# A helical minibinder against dTTP/UTP pyrophosphatase

The surface this binder covers on a dTTP/UTP pyrophosphatase from Chlorobiales is built mostly from helices, with a little loop at its edge. Acidic side chains lie there alongside aromatic and small polar ones. The binder has 73 residues arranged in three helices. All the structures and binding effects described here are predictions, and none has been measured.

Target sequence: MLTCLVKLLLASKSPRRQSLLRLTTLPFSILPIEADESFDARLSPADIVMRLSEHKAKHAAAQYPEHAAQGVILSADTIVVIDRTVLNKPANFDEAVSMLTRLQGRTHYVFTGFALLSPERLHCDYERTAVTFAPMTREEIEFYIHTAQPFDKAGSYGIQDDLGACFIERIEGCYYNVVGLPLAKLYQALKFFPDLFIHSKTTLPS

Starting binder: MSEEELEELAKERMIELYRLAQFGGERDEEEEEMERLLEEIEEIARKLPDNEKVRRSAEFSARMLERFREKRR

Backbone model:
Amino acid sequence: MLTCLVKLLLASKSPRRQSLLRLTTLPFSILPIEADESFDARLSPADIVMRLSEHKAKHAAAQYPEHAAQGVILSADTIVVIDRTVLNKPANFDEAVSMLTRLQGRTHYVFTGFALLSPERLHCDYERTAVTFAPMTREEIEFYIHTAQPFDKAGSYGIQDDLGACFIERIEGCYYNVVGLPLAKLYQALKFFPDLFIHSKTTLPS
Amino acid sequence: MSEEELEELAKERMIELYRLAQFGGERDEEEEEMERLLEEIEEIARKLPDNEKVRRSAEFSARMLERFREKRR
């Protein structure tokens, strides 16, 4: 019988989320998906990220029904919030400048939600992390965008592996939440699915 | 050189120019080096007229040099 015996299924194209999930030491497979990221702006930031994550998990389950029947789908979504405004991924250079101009020298909040979906249950949660930027001049903002190309990141910045790290004065909360997965909360939630911690000896072809 | 290699070269020259503009002294030597770097970037832009990344690097570098000159006046 050939089935996917790796029970944890990451519904994400994000290389950052893949790298973070490896830190759990749990084996997992990737379910590539394209999901609608639109949301009702009237919802709270926590509700936005949890509903986007739930939607993404359910979309993945529909697209990969055989995997969904035998495993637990993990999905996540991240937004950046300042002044009650959600900052998504910038569409172009000018939008990235606008976002970073708004963020520089201030504290904003990063929300990452996740969903764990199995045939028996759905578990959603989120984490909130405060991030304080150092002041940035317009030239520093433009230089950052030119060098880091942060167009795939909410708020037009990263904290881990580019120059953006040099402009983060402090964080209050989970660092990994800012990168893309609130690992401490996620790991506790994964314990509700104890079969994930029991490995099968049967391997899939690579 | 491939277009990707030329893009990377233009980016490297822009980074050098930016660093001189932001952290260098306000001397003729720094201005002359920034001028050489900008010319290299502009040559790459002429080879790749439809490349937006290189065009933006050239425009940014030119603005940085002009800001440097303004500070010296």
């Amino acid at each position: 019988m050939l089935t996917c015996l790796v029970k944890l299924l990451l519904a994400s194209k994000s290389p950052r989320r893949q790298s973070l999930l490896r830190l759990t030491t749990l084996p997992f497979s990737i379910l590539p998906i394209e999901a609608d990221e639109s949301f009702d702006a009237r919802l709270s930031p926590a509700d936005i990220v949890m509903r986007l994550s739930e939607h993404k998990a359910k979309h993945a389950a529909a697209q990969y029904p055989e995997h969904a029947a035998q495993g637990v789908i993990l999905s996540a979504d991240t937004i950046v919030v300042i002044d009650r405004t959600v900052l998504n991924k910038p569409a172009n250079f000018d939008e990235a400048v606008s976002m970073l101009t708004r963020l520089q020298g201030r504290t904003h909040y990063v929300f990452t939600g996740f969903a764990l979906l199995s045939p028996e249950r759905l578990h959603c949660d989120y984490e909130r992390t405060a991030v304080t930027f150092a002041p940035m001049t317009r030239e520093e903002i433009e230089f950052y965008i030119h060098t880091a190309q942060p167009f795939d990141k909410a708020g037009s910045y990263g904290i881990q592996d580019d120059l953006g790290a040099c402009f983060i004065e402090r964080i209050e909360g989970c660092y990994y939440n800012v990168v893309g997965l609130p690992l401490a909360k996620l790991y506790q939630a994964l314990k509700f699915f104890p079969d994930l911690f029991i490995h099968s000896k049967t391997t899939l072809p690579s | 050189m491939s277009e990707e290699e030329l893009e990377e070269l233009a980016k490297e020259r822009m980074i050098e120019l930016y660093r001189l503009a932001q952290f260098g002294g306000e001397r003729d030597e720094e201005e002359e080096e920034m001028e050489r770097l900008l010319e290299e970037i502009e040559e790459i832009a002429r080879k790749l007229p439809d490349n937006e990344k290189v065009r933006r690097s050239a425009e940014f570098s030119a603005r940085m040099l002009e800001r440097f000159r303004e500070k010296r006046r």

Every substitution is in the binder, and each mutant is built on and compared with the incumbent, the best design so far. At the outset that is the starting sequence, which the modelling cannot place on the target with any confidence.

## The binder's first and third helices

The first mutant combines Tyr18Lys in helix 1 with Lys53Ile and Arg63Glu in helix 3, and the modelled interface deteriorates. Neither it nor its parent has a dependable position, so contacts cannot explain the difference. Chemically, it gives up an aromatic ring and turns a positive charge negative, which may be a poor trade opposite an acidic surface.

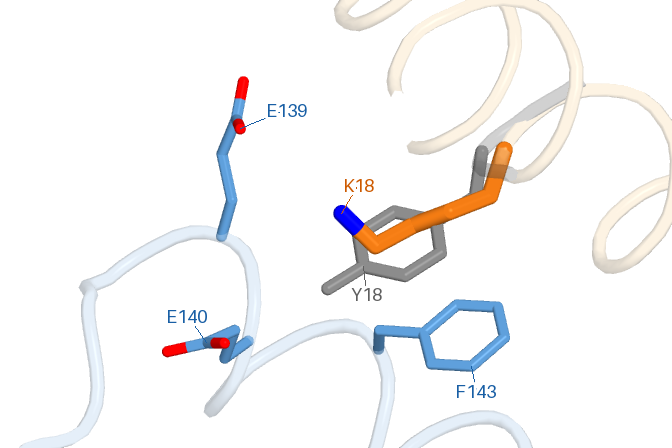
Tyr18Lys beside the target's Glu139, Glu140 and Phe143, with the old side chain in gray, the new one in orange and target residues in blue. In every panel, a dashed line is a polar contact in that particular model; some don't hold up in repeat predictions, and the text doesn't count them.

With Met14Arg, Tyr18Asp and Phe60Tyr, the modelled interface again deteriorates. The placement remains uncertain, leaving no contacts to compare. All three side chains become more polar and would cost more to strip of water on binding, though that is only a possible reason.

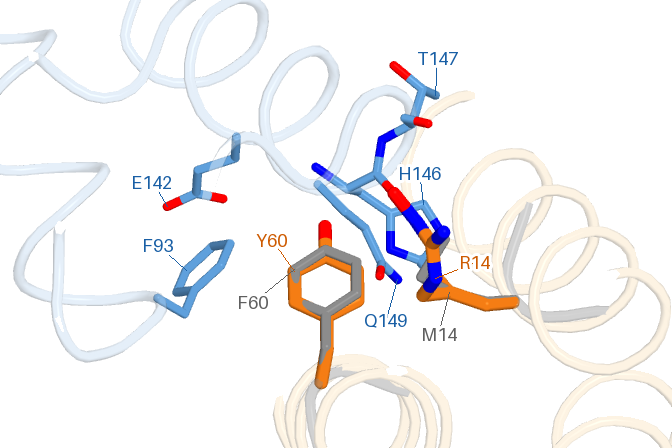
Phe60Tyr and Met14Arg, with the old binder laid onto the new pose, and the target's Phe93, Glu142, His146, Thr147 and Gln149.

Pairing Met14Leu with Ser57Ile improves the modelled interface greatly, and this mutant becomes the incumbent. The binder now settles into a definite position. Its Leu14, on helix 1, lies against the target's Phe143 and His146, while its Ile57, on helix 3, meets the same histidine. Leucine is less flexible than methionine, and isoleucine replaces a small hydroxyl-bearing side chain with a larger hydrocarbon. Together they plausibly make a firm nonpolar seat for the two target rings, although their contributions cannot be separated.

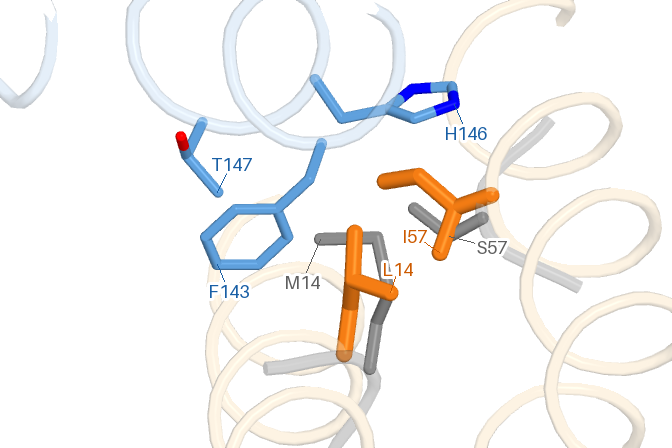
Met14Leu and Ser57Ile with the target's Phe143, His146 and Thr147.

## Around the target's Phe143 and its acidic neighbours

The modelled interface deteriorates when Tyr18Phe is combined with Arg63Gln. The binder's Tyr18 rested on the target's Phe143, and phenylalanine keeps that contact while also reaching Glu139 and Glu140. However, the binder's Arg63 formed a salt bridge with the target's Glu142, which the shorter, neutral glutamine only grazes. The binder's Met64 also slips off the target's Glu139. My reading is that these losses outweigh anything gained by the ring.

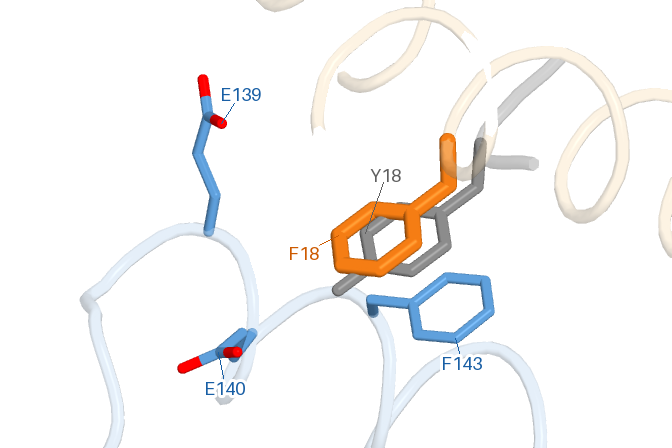
Tyr18Phe with the target's Glu139, Glu140 and Phe143.

Leu14Asn with Met64Leu makes the modelled interface deteriorate sharply, and the binder no longer has a reliable position. Asparagine is close to leucine in size, but it puts an amide where hydrocarbon covered the target's Phe143 and His146, and those rings are unlikely to replace the hydrogen bonds it makes with water. Leucine at binder position 64 may also lack methionine's reach toward the target's Glu139.

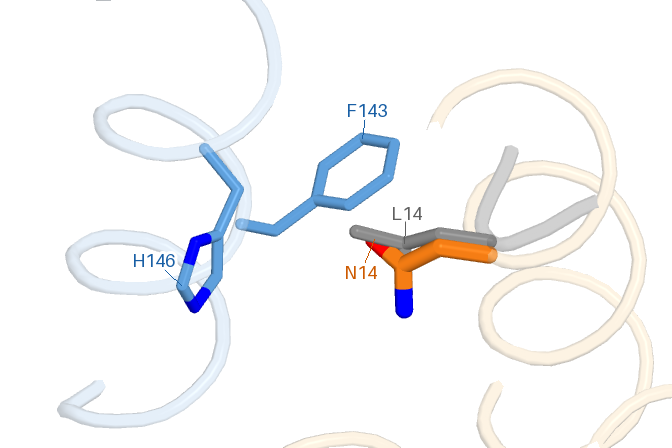
Leu14Asn with the target's Phe143 and His146.

The next mutant carries Ile15Lys, Gln22Arg and Met64Asp, and its modelled interface deteriorates severely. In the incumbent, the binder's Ile15 sits against the target's Phe143 and Thr147, while its Gln22 and Met64 engage the target's Glu139, by a hydrogen bond and by packing respectively. The mutant cannot be placed confidently. A charge in the nonpolar patch and an aspartate facing a glutamate are both reasonable suspects.

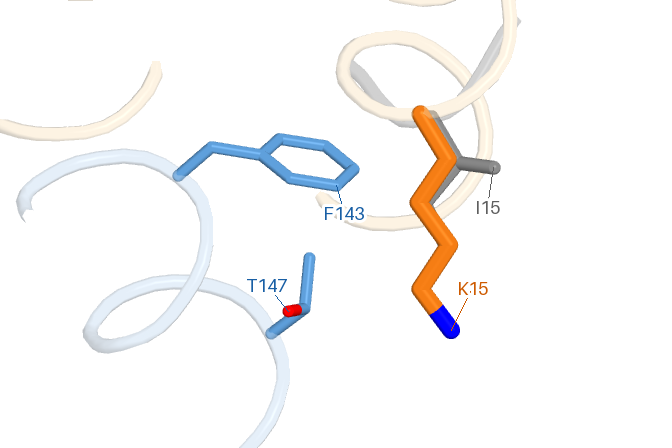
Ile15Lys, with the mutant laid onto the earlier design's pose, and the target's Phe143 and Thr147.

A large deterioration of the modelled interface also follows Leu14Arg with Arg56Val. The defined binding position disappears. Arginine at binder position 14 brings a bulky charged group to the spot where leucine fitted against the target's rings. Meanwhile the binder's Arg56, on helix 3, had two jobs, lying along the target's Phe93 and forming a salt bridge with Asp94. Valine has neither its length nor its charge, so either substitution could be responsible.

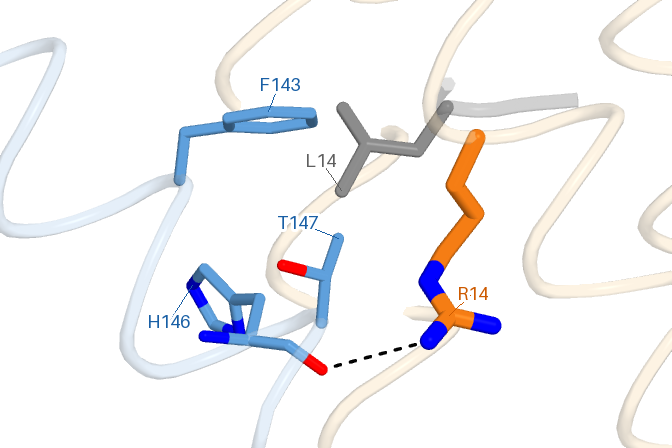
Leu14Arg with the target's Phe143, His146 and Thr147.

With Tyr18Trp and Arg67Lys, the modelled interface improves markedly, and both pass into the new incumbent. Where tyrosine touched only the target's Phe143, tryptophan spreads across Glu139, Glu140 and Phe143. Lysine at binder position 67 preserves arginine's salt bridge to the target's Glu139. Elsewhere, the binder's Lys53 gains a hydrogen bond to the target's Gln149, and its Gln22 loses the one to Glu139.

It is tempting to credit the broad indole, which can cover both a phenyl ring and the methylene groups of glutamates. Yet phenylalanine reached the same three residues in a mutant that lost ground, albeit without the binder's Arg63. The gain has to be assigned to the pair.

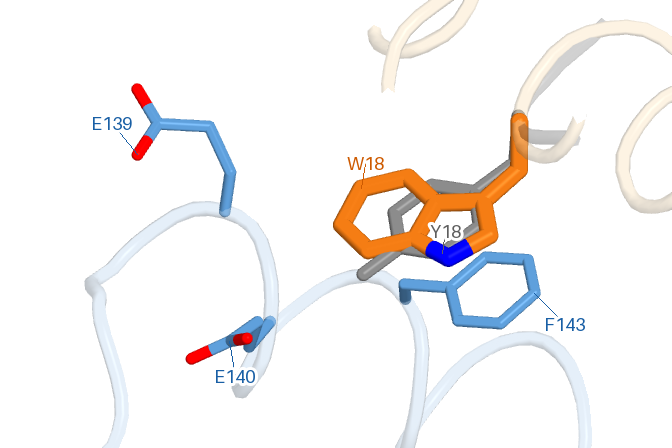
Tyr18Trp with the target's Glu139, Glu140 and Phe143.

## The target's His146, Phe93 and Asp94

Introducing Leu14Ile and Arg56Tyr causes the modelled interface to deteriorate steeply. No trustworthy placement survives. Tyrosine could in principle stack on the target's Phe93, but it cannot reproduce arginine's salt bridge to Asp94. Isoleucine is as nonpolar as leucine, but it branches nearer the backbone and may fit differently against the target's Phe143 and His146.

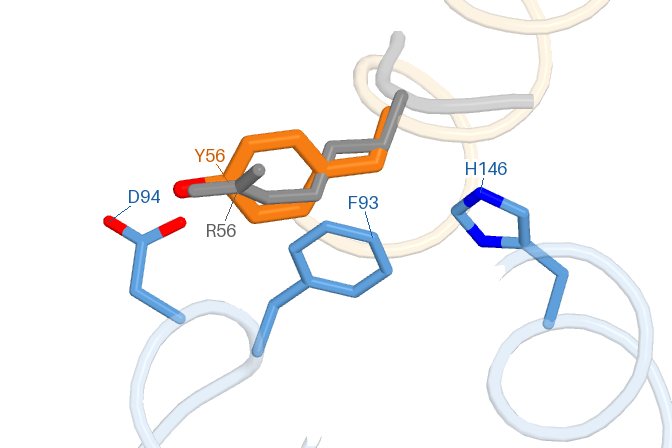
Arg56Tyr with the target's Phe93, Asp94 and His146.

For Ile57Met with Phe60His, the modelled interface deteriorates heavily. The binder's Phe60 is a central contact, touching the target's Glu139, Glu142, Phe143 and His146, and its Ile57 helps cover that histidine. After the substitutions the binder's position becomes uncertain. A smaller, more polar ring probably fills the central space less well, and flexible methionine may give less support beside it.

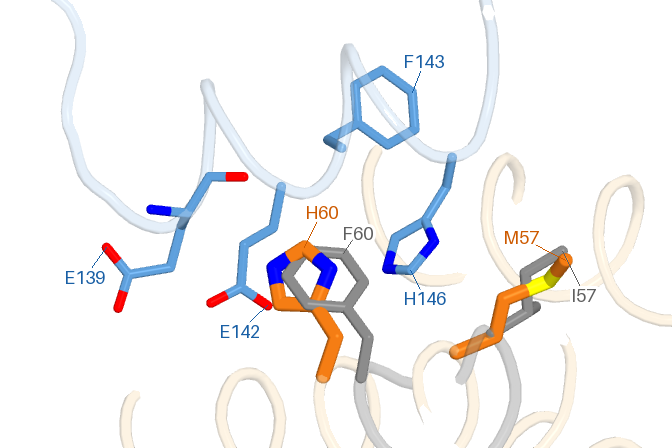
Phe60His and Ile57Met with the target's Glu139, Glu142, Phe143 and His146.

Lys11Asp with Arg56Lys leaves the modelled interface badly deteriorated, again without a dependable position. The binder's Lys11, on helix 1, lay against the target's Thr147 and donated a hydrogen bond to its backbone. Aspartate is much shorter and cannot act as that donor. Lysine at binder position 56 keeps the positive charge but lacks the flat guanidinium group that may help arginine engage the target's Phe93 and Asp94 at once.

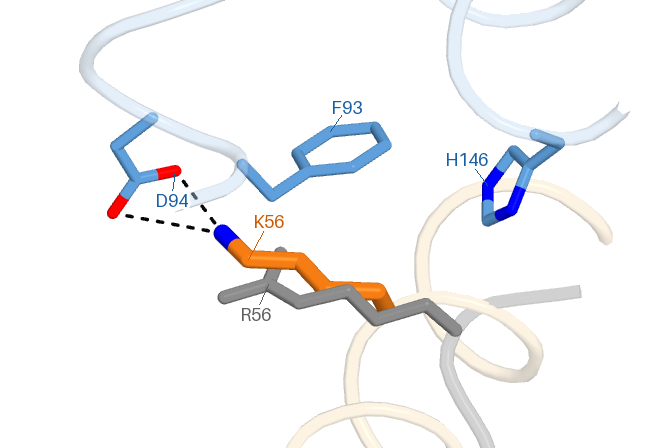
Arg56Lys with the target's Phe93, Asp94 and His146.

When Arg56Lys comes instead with Ile15Met and Lys67Arg, the modelled interface deteriorates, though less drastically. Here the binder stays in place. Its Lys56 still touches the target's Phe93 but makes no salt bridge to Asp94. Its Met15 keeps isoleucine's contacts with the target's Phe143 and Thr147, and its Arg67 retains the bridge to the target's Glu139 and also packs there, while Met64 loses that contact.

The missing bridge is a likely cost. Since lysine at binder position 56 is compatible with a defined position, Lys11Asp probably contributed to the previous collapse.

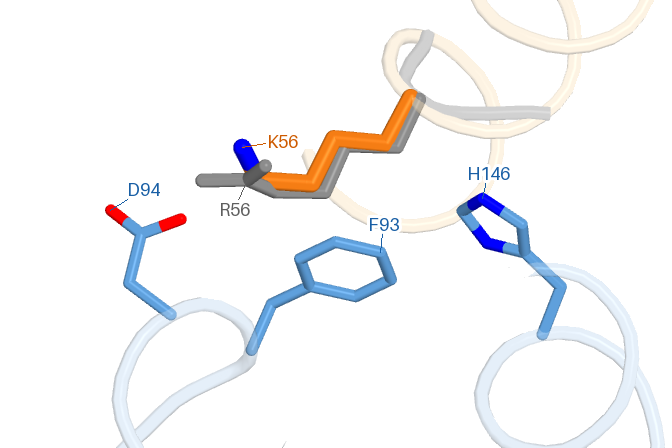
Arg56Lys in this combination, with the target's Phe93, Asp94 and His146.

## The rim and the binder's outer face

The combination of Lys11Ile, Leu14Ile and Lys67Asn makes the modelled interface deteriorate substantially. The binder is still placed, but its contacts thin out. Its Ile11 touches the target's Thr147 without lysine's backbone hydrogen bond, and its Ile14 keeps the target's His146 but misses Phe143. Its Asn67 offers the target's Glu139 a neutral hydrogen bond in place of a salt bridge. The binder also loses the Lys53 hydrogen bond to the target's Gln149 and the Met64 contact with Glu139. These losses probably add up, and they suggest that shape matters as well as hydrophobicity at binder position 14.

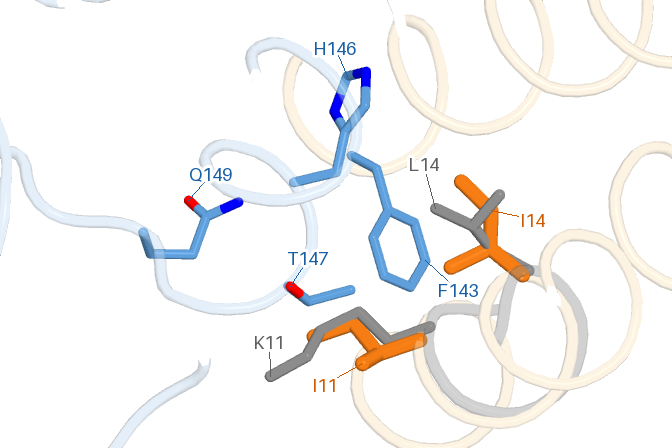
Leu14Ile and Lys11Ile with the target's Phe143, His146, Thr147 and Gln149.

Lys47Glu, Lys53Arg and Arg69Ile together improve the modelled interface, and all three enter the incumbent. Like lysine before it, the binder's Arg53 lies against the target's loop residue Gln149 and hydrogen-bonds to it. It also adds a hydrogen bond to the backbone of the target's His146, as suits a guanidinium group with several donors. That is the most direct explanation, because binder positions 47 and 69 make no lasting target contact before or after. They could still act through overall charge or helix stability.

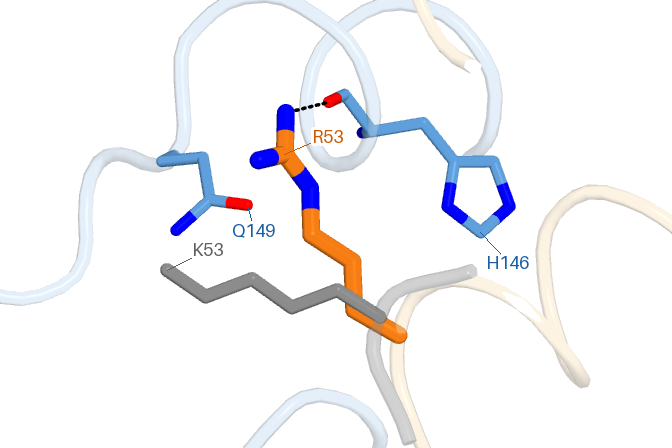
Lys53Arg with the target's His146 and Gln149.

With Glu32Arg and Lys71Arg, the modelled interface is essentially unchanged, so the incumbent stays. These positions, on binder helices 2 and 3, have no persistent contact with the target in either design, which may be why even a charge reversal passes unnoticed.

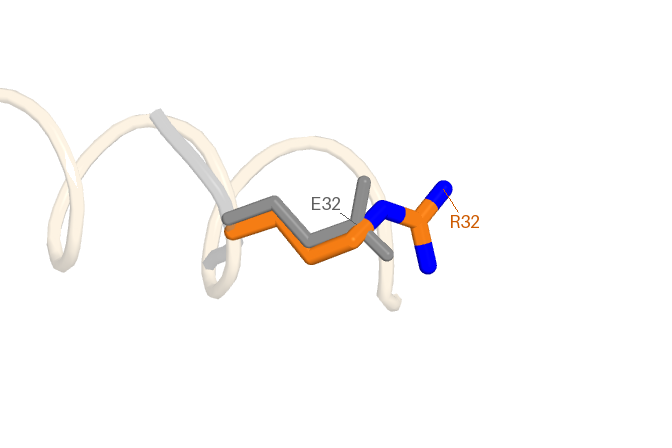
Glu32Arg, with no target residue near enough to be drawn.

## What the target asks of a binder

The best design overall carries Met14Leu, Tyr18Trp, Lys47Glu, Lys53Arg, Ser57Ile, Arg67Lys and Arg69Ile. Its modelled interface is confidently placed and greatly improved over the start.

Final binder: MSEEELEELAKERLIELWRLAQFGGERDEEEEEMERLLEEIEEIARELPDNERVRRIAEFSARMLEKFIEKRR

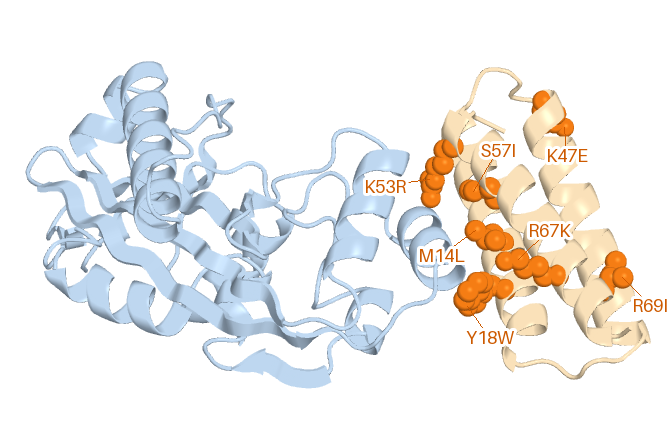
The whole final complex, with the target in pale blue, the binder in pale orange and side chains that differ from the start as orange spheres.

The predictions favor a nonpolar centre over the target's Phe143, His146 and Thr147, built from the binder's Leu14, Ile15, Ile57 and Phe60. Beside it they favor a broad aromatic, the binder's Trp18, with Met64 also resting on the target's Glu139.

Around that centre, they favor long, positively charged side chains. The binder's Arg56 serves the target's Phe93 and Asp94, Arg63 pairs with the target's Glu142, and Lys67 with its Glu139. At the rim, the binder's Arg53 hydrogen-bonds to the target's Gln149 and His146 backbone, and its Lys11 lies against the target's Thr147.

Because substitutions always came in groups, these preferences are inferences. The predictions argue against putting polar or charged groups in the centre, placing acids opposite the target's glutamates, and shortening or neutralizing the surrounding basic residues. Even close replacements, such as isoleucine for the binder's Leu14 or lysine for its Arg56, give up contacts in the models and are best avoided.